# Editing a nanobody against a DUF86 protein

The target is a DUF86-containing protein from a mine drainage metagenome, possibly just one domain of it. The structures and outcomes here all come from computation, not experiment.

Target: MTTESERDARRIDDMLDVLRDLREHLRIGWEAFSRDRDTQKIVAYDLMILGEAAGKLSKRTQKANPSIPWDDIVEYRNDLIHEYQRIDLEGTWDFVTQKLPALERRLRRARVAPTRPD

Starting nanobody: QVQLVESGGGPVEAGGSLRLSCAASGRTSSIRAMAWFRQAPGKEREFLSVLNLRRDRTSIADSVKGRFTMSRDPAKITVYLQMNGLKPEDTAVYYCAASSDIFVLRNPFPDYYDDWGQGTQVTVSS

The predicted pose of the binder on its target:
């Protein structure tokens, strides 16, 4: 049987994989990304996966890592369902190039020490 | 670079109302959300409200829900905080903040806000 801790670890790994994939997809640069609708769709799908994995994390793990905006990541997936064809290209680019490393570090920290006594 | 200027603070009697405004200038095209925080003496900055500019959606902290309302001017990058039923506990410096992050629909964490105003003092007398 898979424990809650093991399921949360897997979900965090899924999020980390998505972040790696996002970085890889945007290596083509802003000009190429802004013109390539197939890449834009793949990136939108990646952001939806990120939100789904965040939403399936236990509340215990989310509370132990309060510097990660779990609710906002989940809600962003919900917004993309309604507007997936008009993803925020500049915001996504800025996230991947400027903000992603901090989120990745916070997720890796959550991965190594998922729960601890208060 | 984004500049934020708050206005509308001042003294007010308990039970009264104030409307704060915050005007953004500079490189405003990168702004995804604008928020209100406050800081009472000796306390941490407290999140009050955020408006996501792309979705035109607001989130209000539970502590002020029902009394405070956030809105925007649709013609420019200006946001407002309408504060009703003011209490002495609302005495604080009120700060406007802006973020370029995509994860700022309900995000209460100061670290996610890139630009901050100088603040405007609200003083509620009993």
């Amino acid at each position: 049987m898979t424990t809650e801790s093991e399921r949360d670890a897997r979900r965090i790994d899924d999020m980390l994989d998505v972040l790696r994939d996002l970085r890889e997809h945007l290596r083509i640069g802003w000009e190429a990304f802004s013109r390539d609708r197939d890449t834009q769709k793949i990136v939108a799908y990646d952001l939806m996966i990120l939100g789904e994995a965040a939403g399936k994390l236990s509340k215990r793990t989310q509370k132990a890592n309060p510097s990660i905006p779990w609710d906002d990541i989940v809600e962003y997936r919900n917004d993309l369902i309604h507007e997936y064809q008009r993803i925020d290209l500049e915001g996504t680019w800025d996230f991947v190039t400027q903000k992603l490393p901090a989120l990745e570090r916070r997720l890796r920290r959550a991965r190594v020490a998922p729960t601890r006594p208060d | 670079q984004v500049q934020l200027v708050e206005s509308g603070g001042g003294p007010v009697e308990a039970g009264g109302s104030l409307r704060l405004s915050c005007a953004a200038s500079g490189r405003t095209s990168s702004i995804r959300a604008m928020a209100w925080f406050r800081q009472a003496p000796g306390k941490e900055r407290e999140f009050l409200s955020v408006l996501n500019l792309r979705r035109d959606r607001t989130s209000i902290a539970d502590s002020v829900k029902g009394r405070f309302t956030m809105s925007r001017d649709p013609a420019k990058i200006t946001v407002y905080l309408q504060m009703n039923g003011l209490k002495p506990e609302d005495t604080a410096v009120y700060y406007c903040a802006a973020s370029s992050d995509i994860f700022v629909l309900r995000n209460p964490f100061p670290d996610y806000y890139d630009d901050w105003g100088q603040g405007t003092q609200v003083t509620v007398s009993s």

Numbering runs sequentially along each chain rather than following an antibody scheme.

The nanobody rests mainly on its CDR3 loop. Its I102 and F103 sit against a largely hydrophobic patch that includes the target's I73, Y76 and F95, while its Y112 lies against the target's P69. Around them, nanobody arginines in all three CDRs pair with the target's acidic E75, D79, E83 and D88, and the nanobody's D114 pairs with the target's K99.

## Candidate 1: F103Y and Y112L

With F103Y and Y112L, both in CDR3, the nanobody is expected to be a weaker binder. F103 had nestled among the target's L50, I73, Y76 and F95, and Y112 had hydrogen-bonded to the target's S67 backbone and R106. The candidate cannot be placed reliably, so its contacts offer no explanation.

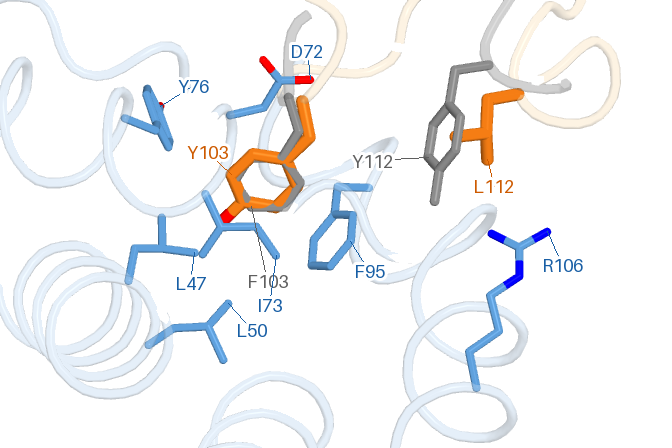
F103Y and Y112L near the target's I73, Y76, F95 and R106, with old side chains gray, new ones orange and target residues blue. Only one of the repeated predictions is pictured each time, with dashes for its possible hydrogen bonds; the text follows the consensus of the predictions, so the two can differ.

## Candidate 2: V104P and D111Y

The CDR3 pair V104P and D111Y comes out behind in the prediction. The original residues only graze the target's D72 and R106, respectively. Proline might strain the loop, but the candidate's placement is too uncertain to tell.

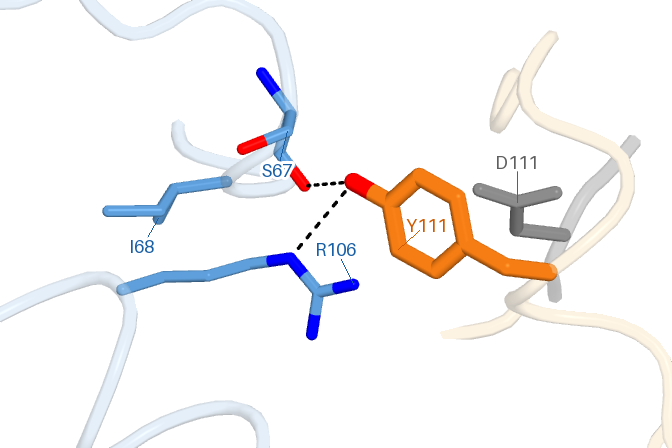
D111Y beside the target's S67, I68 and R106.

## Candidate 3: R55Y

R55Y, in CDR2, is predicted to be helpful. Arginine formed salt bridges with the target's D79 and E83, whereas tyrosine lies against Y76 and D79. A ring covering the helix surface may be worth more than exposed charge pairs, which compete with water. This becomes the best design so far.

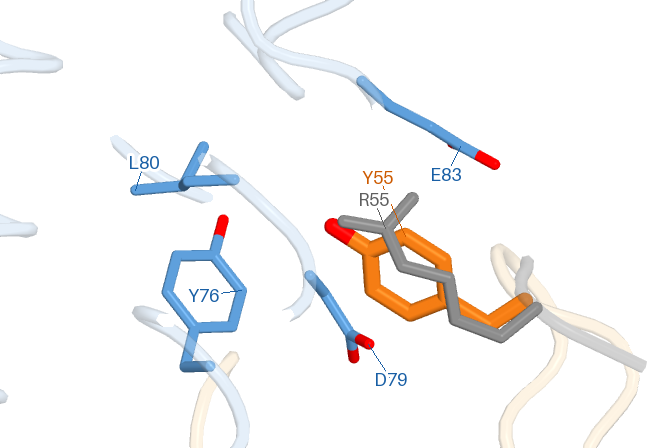
R55Y with the target's Y76, D79 and E83.

## Candidate 4: S100T and L105P

Adding S100T and L105P in CDR3 puts the candidate far ahead in the prediction. Serine only brushed the target's K99, but threonine hydrogen-bonds to both D94 and K99. Leucine touched the target's E75 and made a backbone hydrogen bond to D72; proline instead rests against S67 and P69, and may stiffen CDR3.

CDR2 adjusts too: its N52 gains a hydrogen bond to the target's D72, and its R54 moves from D88 toward Y76 and D79. Neither edit can take sole credit, and both are carried forward.

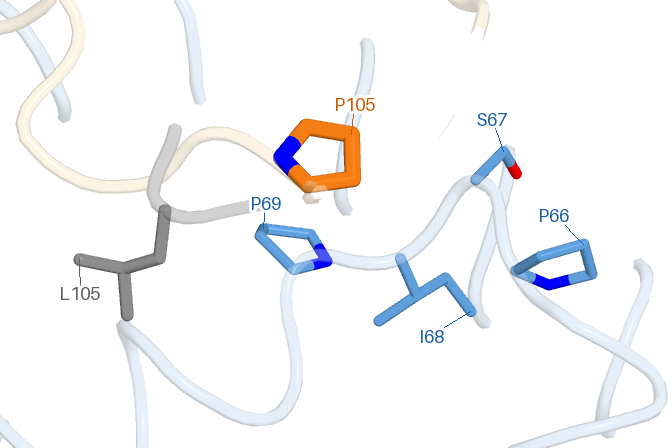
L105P by the target's S67 and P69, with the old binder laid onto the new pose.

## Candidate 5: I102G and F109P

Together, I102G and F109P in CDR3 are predicted to be very harmful. Isoleucine covered the target's Y76, G91 and F95, which glycine cannot reach. Phenylalanine leaned on the target's P66 and S67, where proline makes little contact. The lost nonpolar burial is a likely cause.

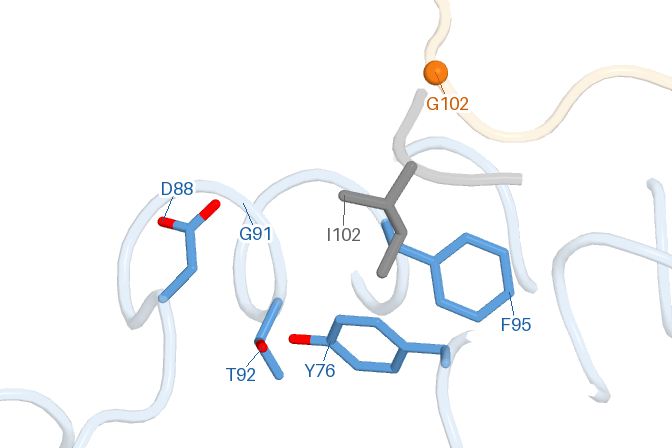
I102G with the target's Y76, G91 and F95.

## Candidate 6: D114N

D114N, late in CDR3, is expected to give a weaker binder. Aspartate formed a salt bridge with the target's K99, while the similarly shaped but neutral asparagine finds no lasting partner. The nanobody's N107 and F109 also let go of the target's P66. The charge seems to help anchor the loop.

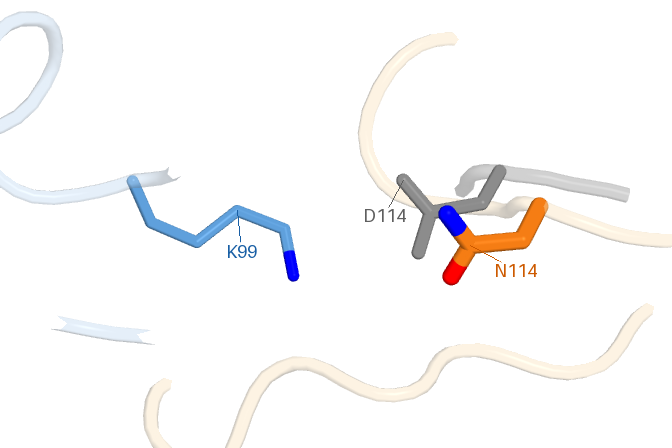
D114N and the target's K99.

## Candidate 7: Y112R

The single CDR3 edit Y112R falls far behind in the prediction. Tyrosine lay against the target's R106 and hydrogen-bonded to it and to the S67 backbone. Arginine turns to the target's P69 and D72, and the nanobody shifts, losing CDR2 contacts with D72, Y76 and D79. A new salt bridge to D72 apparently cannot replace the tyrosine's fit.

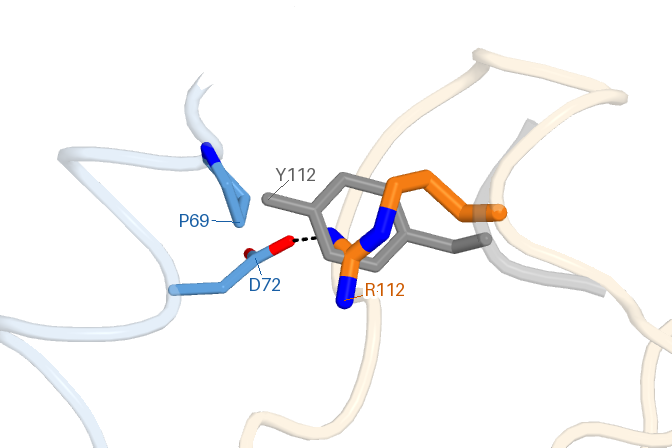
Y112R near the target's P69 and D72, with the old binder laid onto the new pose.

## Candidate 8: Y55R and P105V

Y55R in CDR2 and P105V in CDR3 are expected to make a much weaker binder. The tyrosine, which by now lies along the target's E75 and D79, gives way to an arginine pairing with D72, E75 and D79, while the nanobody's R57 loses D72. Valine keeps proline's contact with the target's P69 but drops S67. Extra salt bridges at position 55 again fail to pay, though the valine may share the blame.

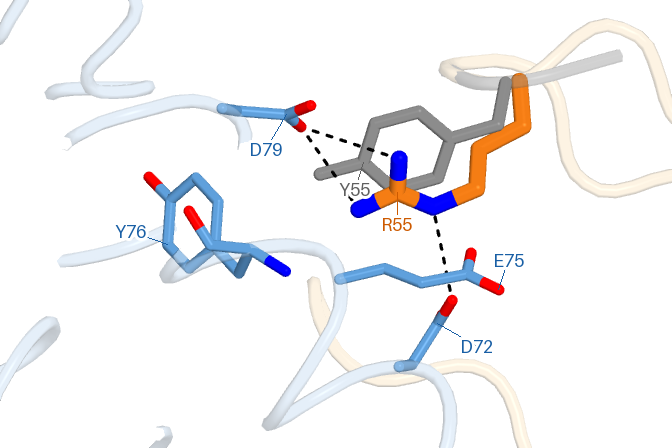
Y55R among the target's D72, E75 and D79.

## Candidate 9: R106H and D114R

The prediction puts the CDR3 edits R106H and D114R behind. At the nanobody's position 106, a salt bridge to the target's D71 becomes a hydrogen bond. At 114, arginine loses the pairing with the target's K99 and brings a like charge instead. Contacts with the target's P66 vanish as they did with D114N, which points toward the lost aspartate.

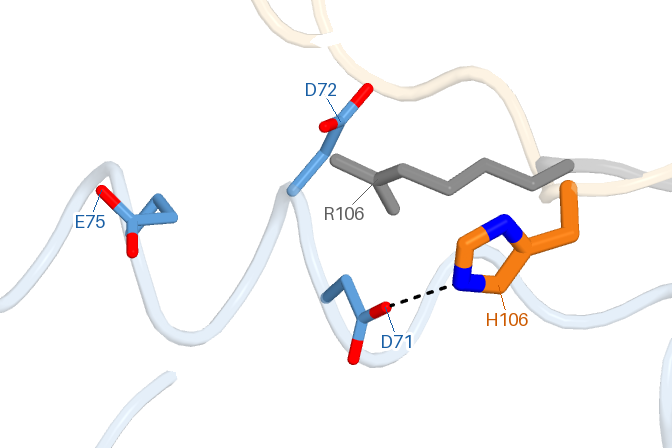
R106H beside the target's D71, D72 and E75.

## Candidate 10: R32N and V104N

Combining R32N in CDR1 with V104N in CDR3 is predicted to do considerable harm. R32 paired with the target's D88, and the V104 backbone hydrogen-bonded to D72. No dependable binding position emerges, so the cause remains open.

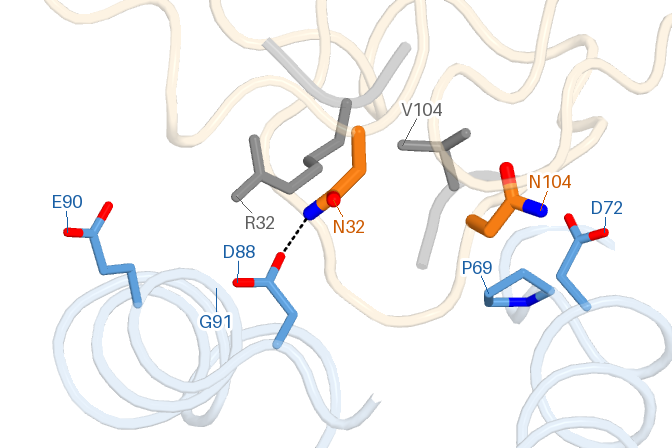
R32N and V104N with the target's D72 and D88.

## Candidate 11: R57L and F103W

With R57L in CDR2 and F103W in CDR3, a far weaker binder is expected. Leucine cannot reproduce R57's salt bridges to the target's D72 and E75, and tryptophan may be too bulky for phenylalanine's place among P69, I73, Y76 and F95. Both explanations are tentative, because the modelled complex is unreliable.

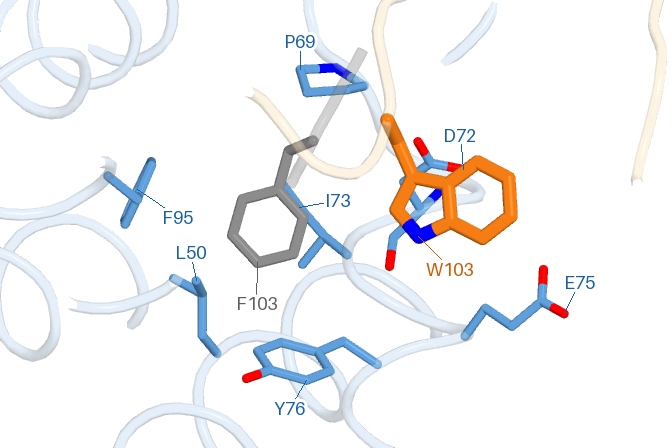
F103W among the target's P69, I73, Y76 and F95, with the variant laid onto the earlier design's pose.

## Candidate 12: N107G and D111E

N107G and D111E, both in CDR3, come out ahead in the prediction. Glycine gives up asparagine's hydrogen bond to the target's P66 backbone. Glutamate, one carbon longer than aspartate, turns a glancing contact with the target's R106 into a salt bridge. That reach plausibly helps, although glycine could also relax the loop. Both edits join the best design so far.

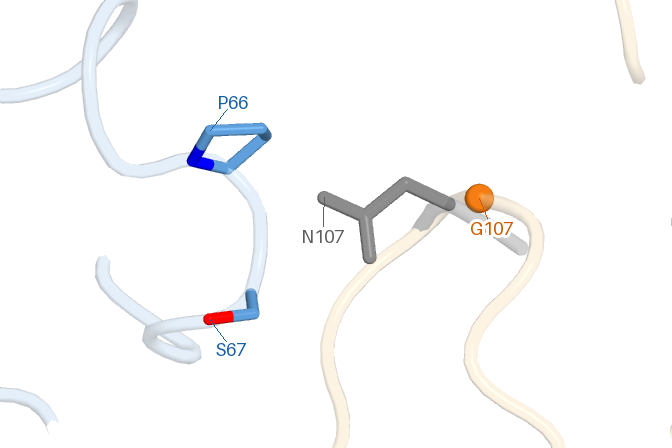
N107G next to the target's P66 and S67.

## Candidate 13: R32L and R57H

R32L in CDR1, paired with R57H in CDR2, is predicted to be harmful. Leucine only skims the target's D88, where arginine made a salt bridge. Histidine keeps a hydrogen bond to the target's E75 in place of salt bridges to D72 and E75. These acidic spots probably prefer positively charged partners.

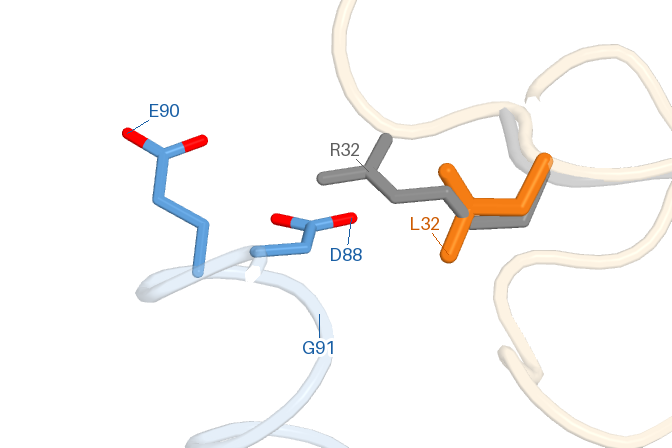
R32L near the target's D88, E90 and G91.

## Candidate 14: Y55H and R106N

Y55H in CDR2 and R106N in CDR3 are predicted to be harmless together, leaving the candidate roughly level. Histidine lies along the target's E75 and D79 as tyrosine did, and adds a hydrogen bond to D79. Asparagine replaces the salt bridge to the target's D71 with a hydrogen bond. Both positions look tolerant, unless a gain masks a loss. The best design so far stays unchanged.

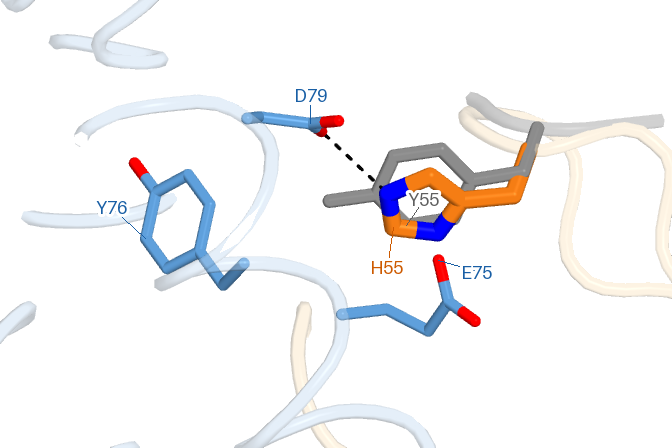
Y55H with the target's E75, Y76 and D79.

## Candidate 15: D101G and P105K

In CDR3, D101G and P105K land far behind in the prediction. Glycine trades aspartate's contact with the target's K99 for a backbone hydrogen bond to D94. Lysine keeps proline's contacts with the target's S67 and P69 and bonds to the P66 backbone, but the nanobody's F109 leaves that loop. Both edits free up the backbone, so a floppier CDR3 may be responsible.

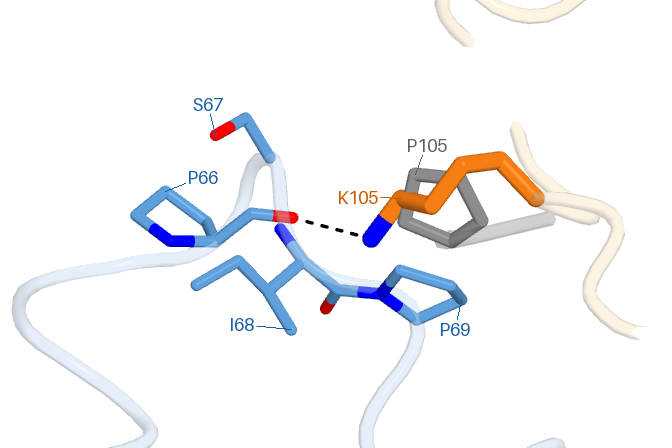
P105K alongside the target's P66, S67 and P69.

## Candidate 16: F103A

On its own, F103A in CDR3 is expected to give a much weaker binder. Phenylalanine touched the target's P69, D72, I73, Y76 and F95, while alanine holds onto nothing consistently. This isolated edit suggests that the ring is a central anchor.

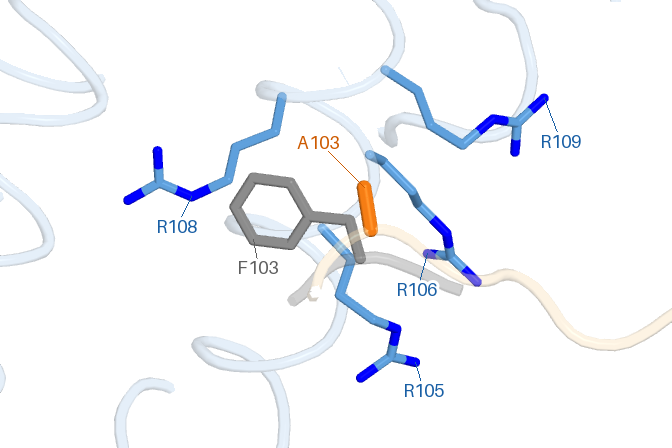
F103A with the target's R105, R106, R108 and R109, the old binder laid onto the new pose.

## Candidate 17: D101G and Y112I

The CDR3 combination of D101G and Y112I is predicted to be strongly harmful. Glycine again swaps the target's K99 for D94. Isoleucine, lacking tyrosine's ring and hydroxyl, loses the hydrogen bonds to the target's S67 and R106 and hardly reaches the latter. Either edit could account for the drop.

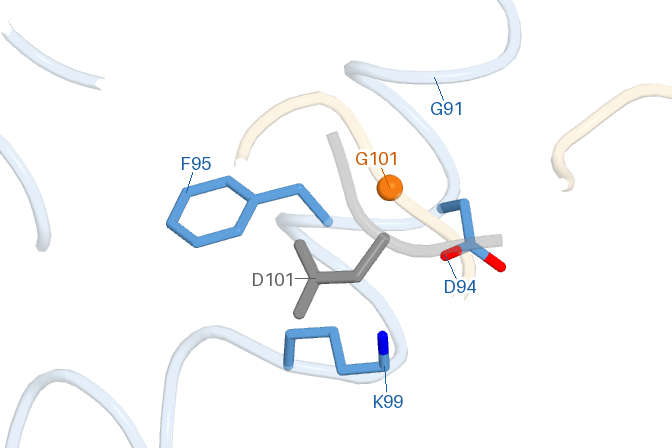
D101G near the target's D94, F95 and K99.

## What this target wants

The best design overall is candidate 12, carrying R55Y, S100T, L105P, N107G and D111E. It is expected to be a much stronger binder than the start, and its interface is modelled with confidence.

Final nanobody: QVQLVESGGGPVEAGGSLRLSCAASGRTSSIRAMAWFRQAPGKEREFLSVLNLRYDRTSIADSVKGRFTMSRDPAKITVYLQMNGLKPEDTAVYYCAASTDIFVPRGPFPEYYDDWGQGTQVTVSS

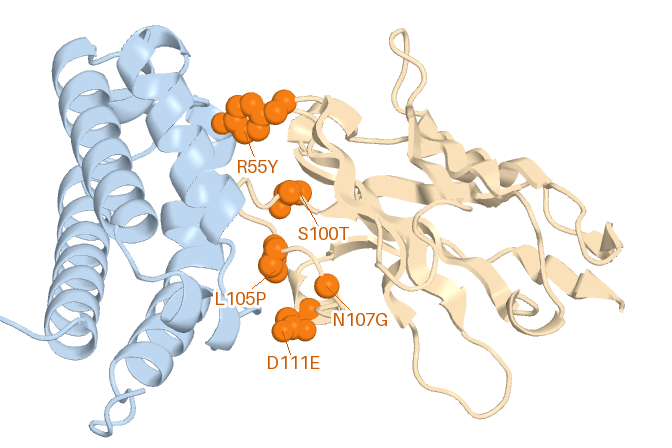
The final complex, with the target pale blue, the binder pale orange and side chains that differ from the start as orange spheres.

The predictions favor a hydrophobic center, with the nanobody's F103 and I102 against the target's Y76 and F95. Beside it, they favor the nanobody's P105 and F109 on the target's P66–P69 loop, Y112 bridging the target's S67 and R106, and T100 bonding to the target's D94 and K99.

Around the rim, they favor matched charges: the nanobody's R32 for the target's D88, R57 for D72 and E75, D114 for K99, and E111 for the target's R106. The nanobody's position 55 does better with a ring than with arginine, despite its acidic surroundings, and its position 106 seems to accept a neutral hydrogen-bond donor.

The edits to avoid, by these predictions, are shrinking F103, putting arginine at 112 and removing the charge at 114. Replacing the nanobody's R32, R57, D101, I102, V104 or P105 also looks risky, though that evidence comes only from paired edits.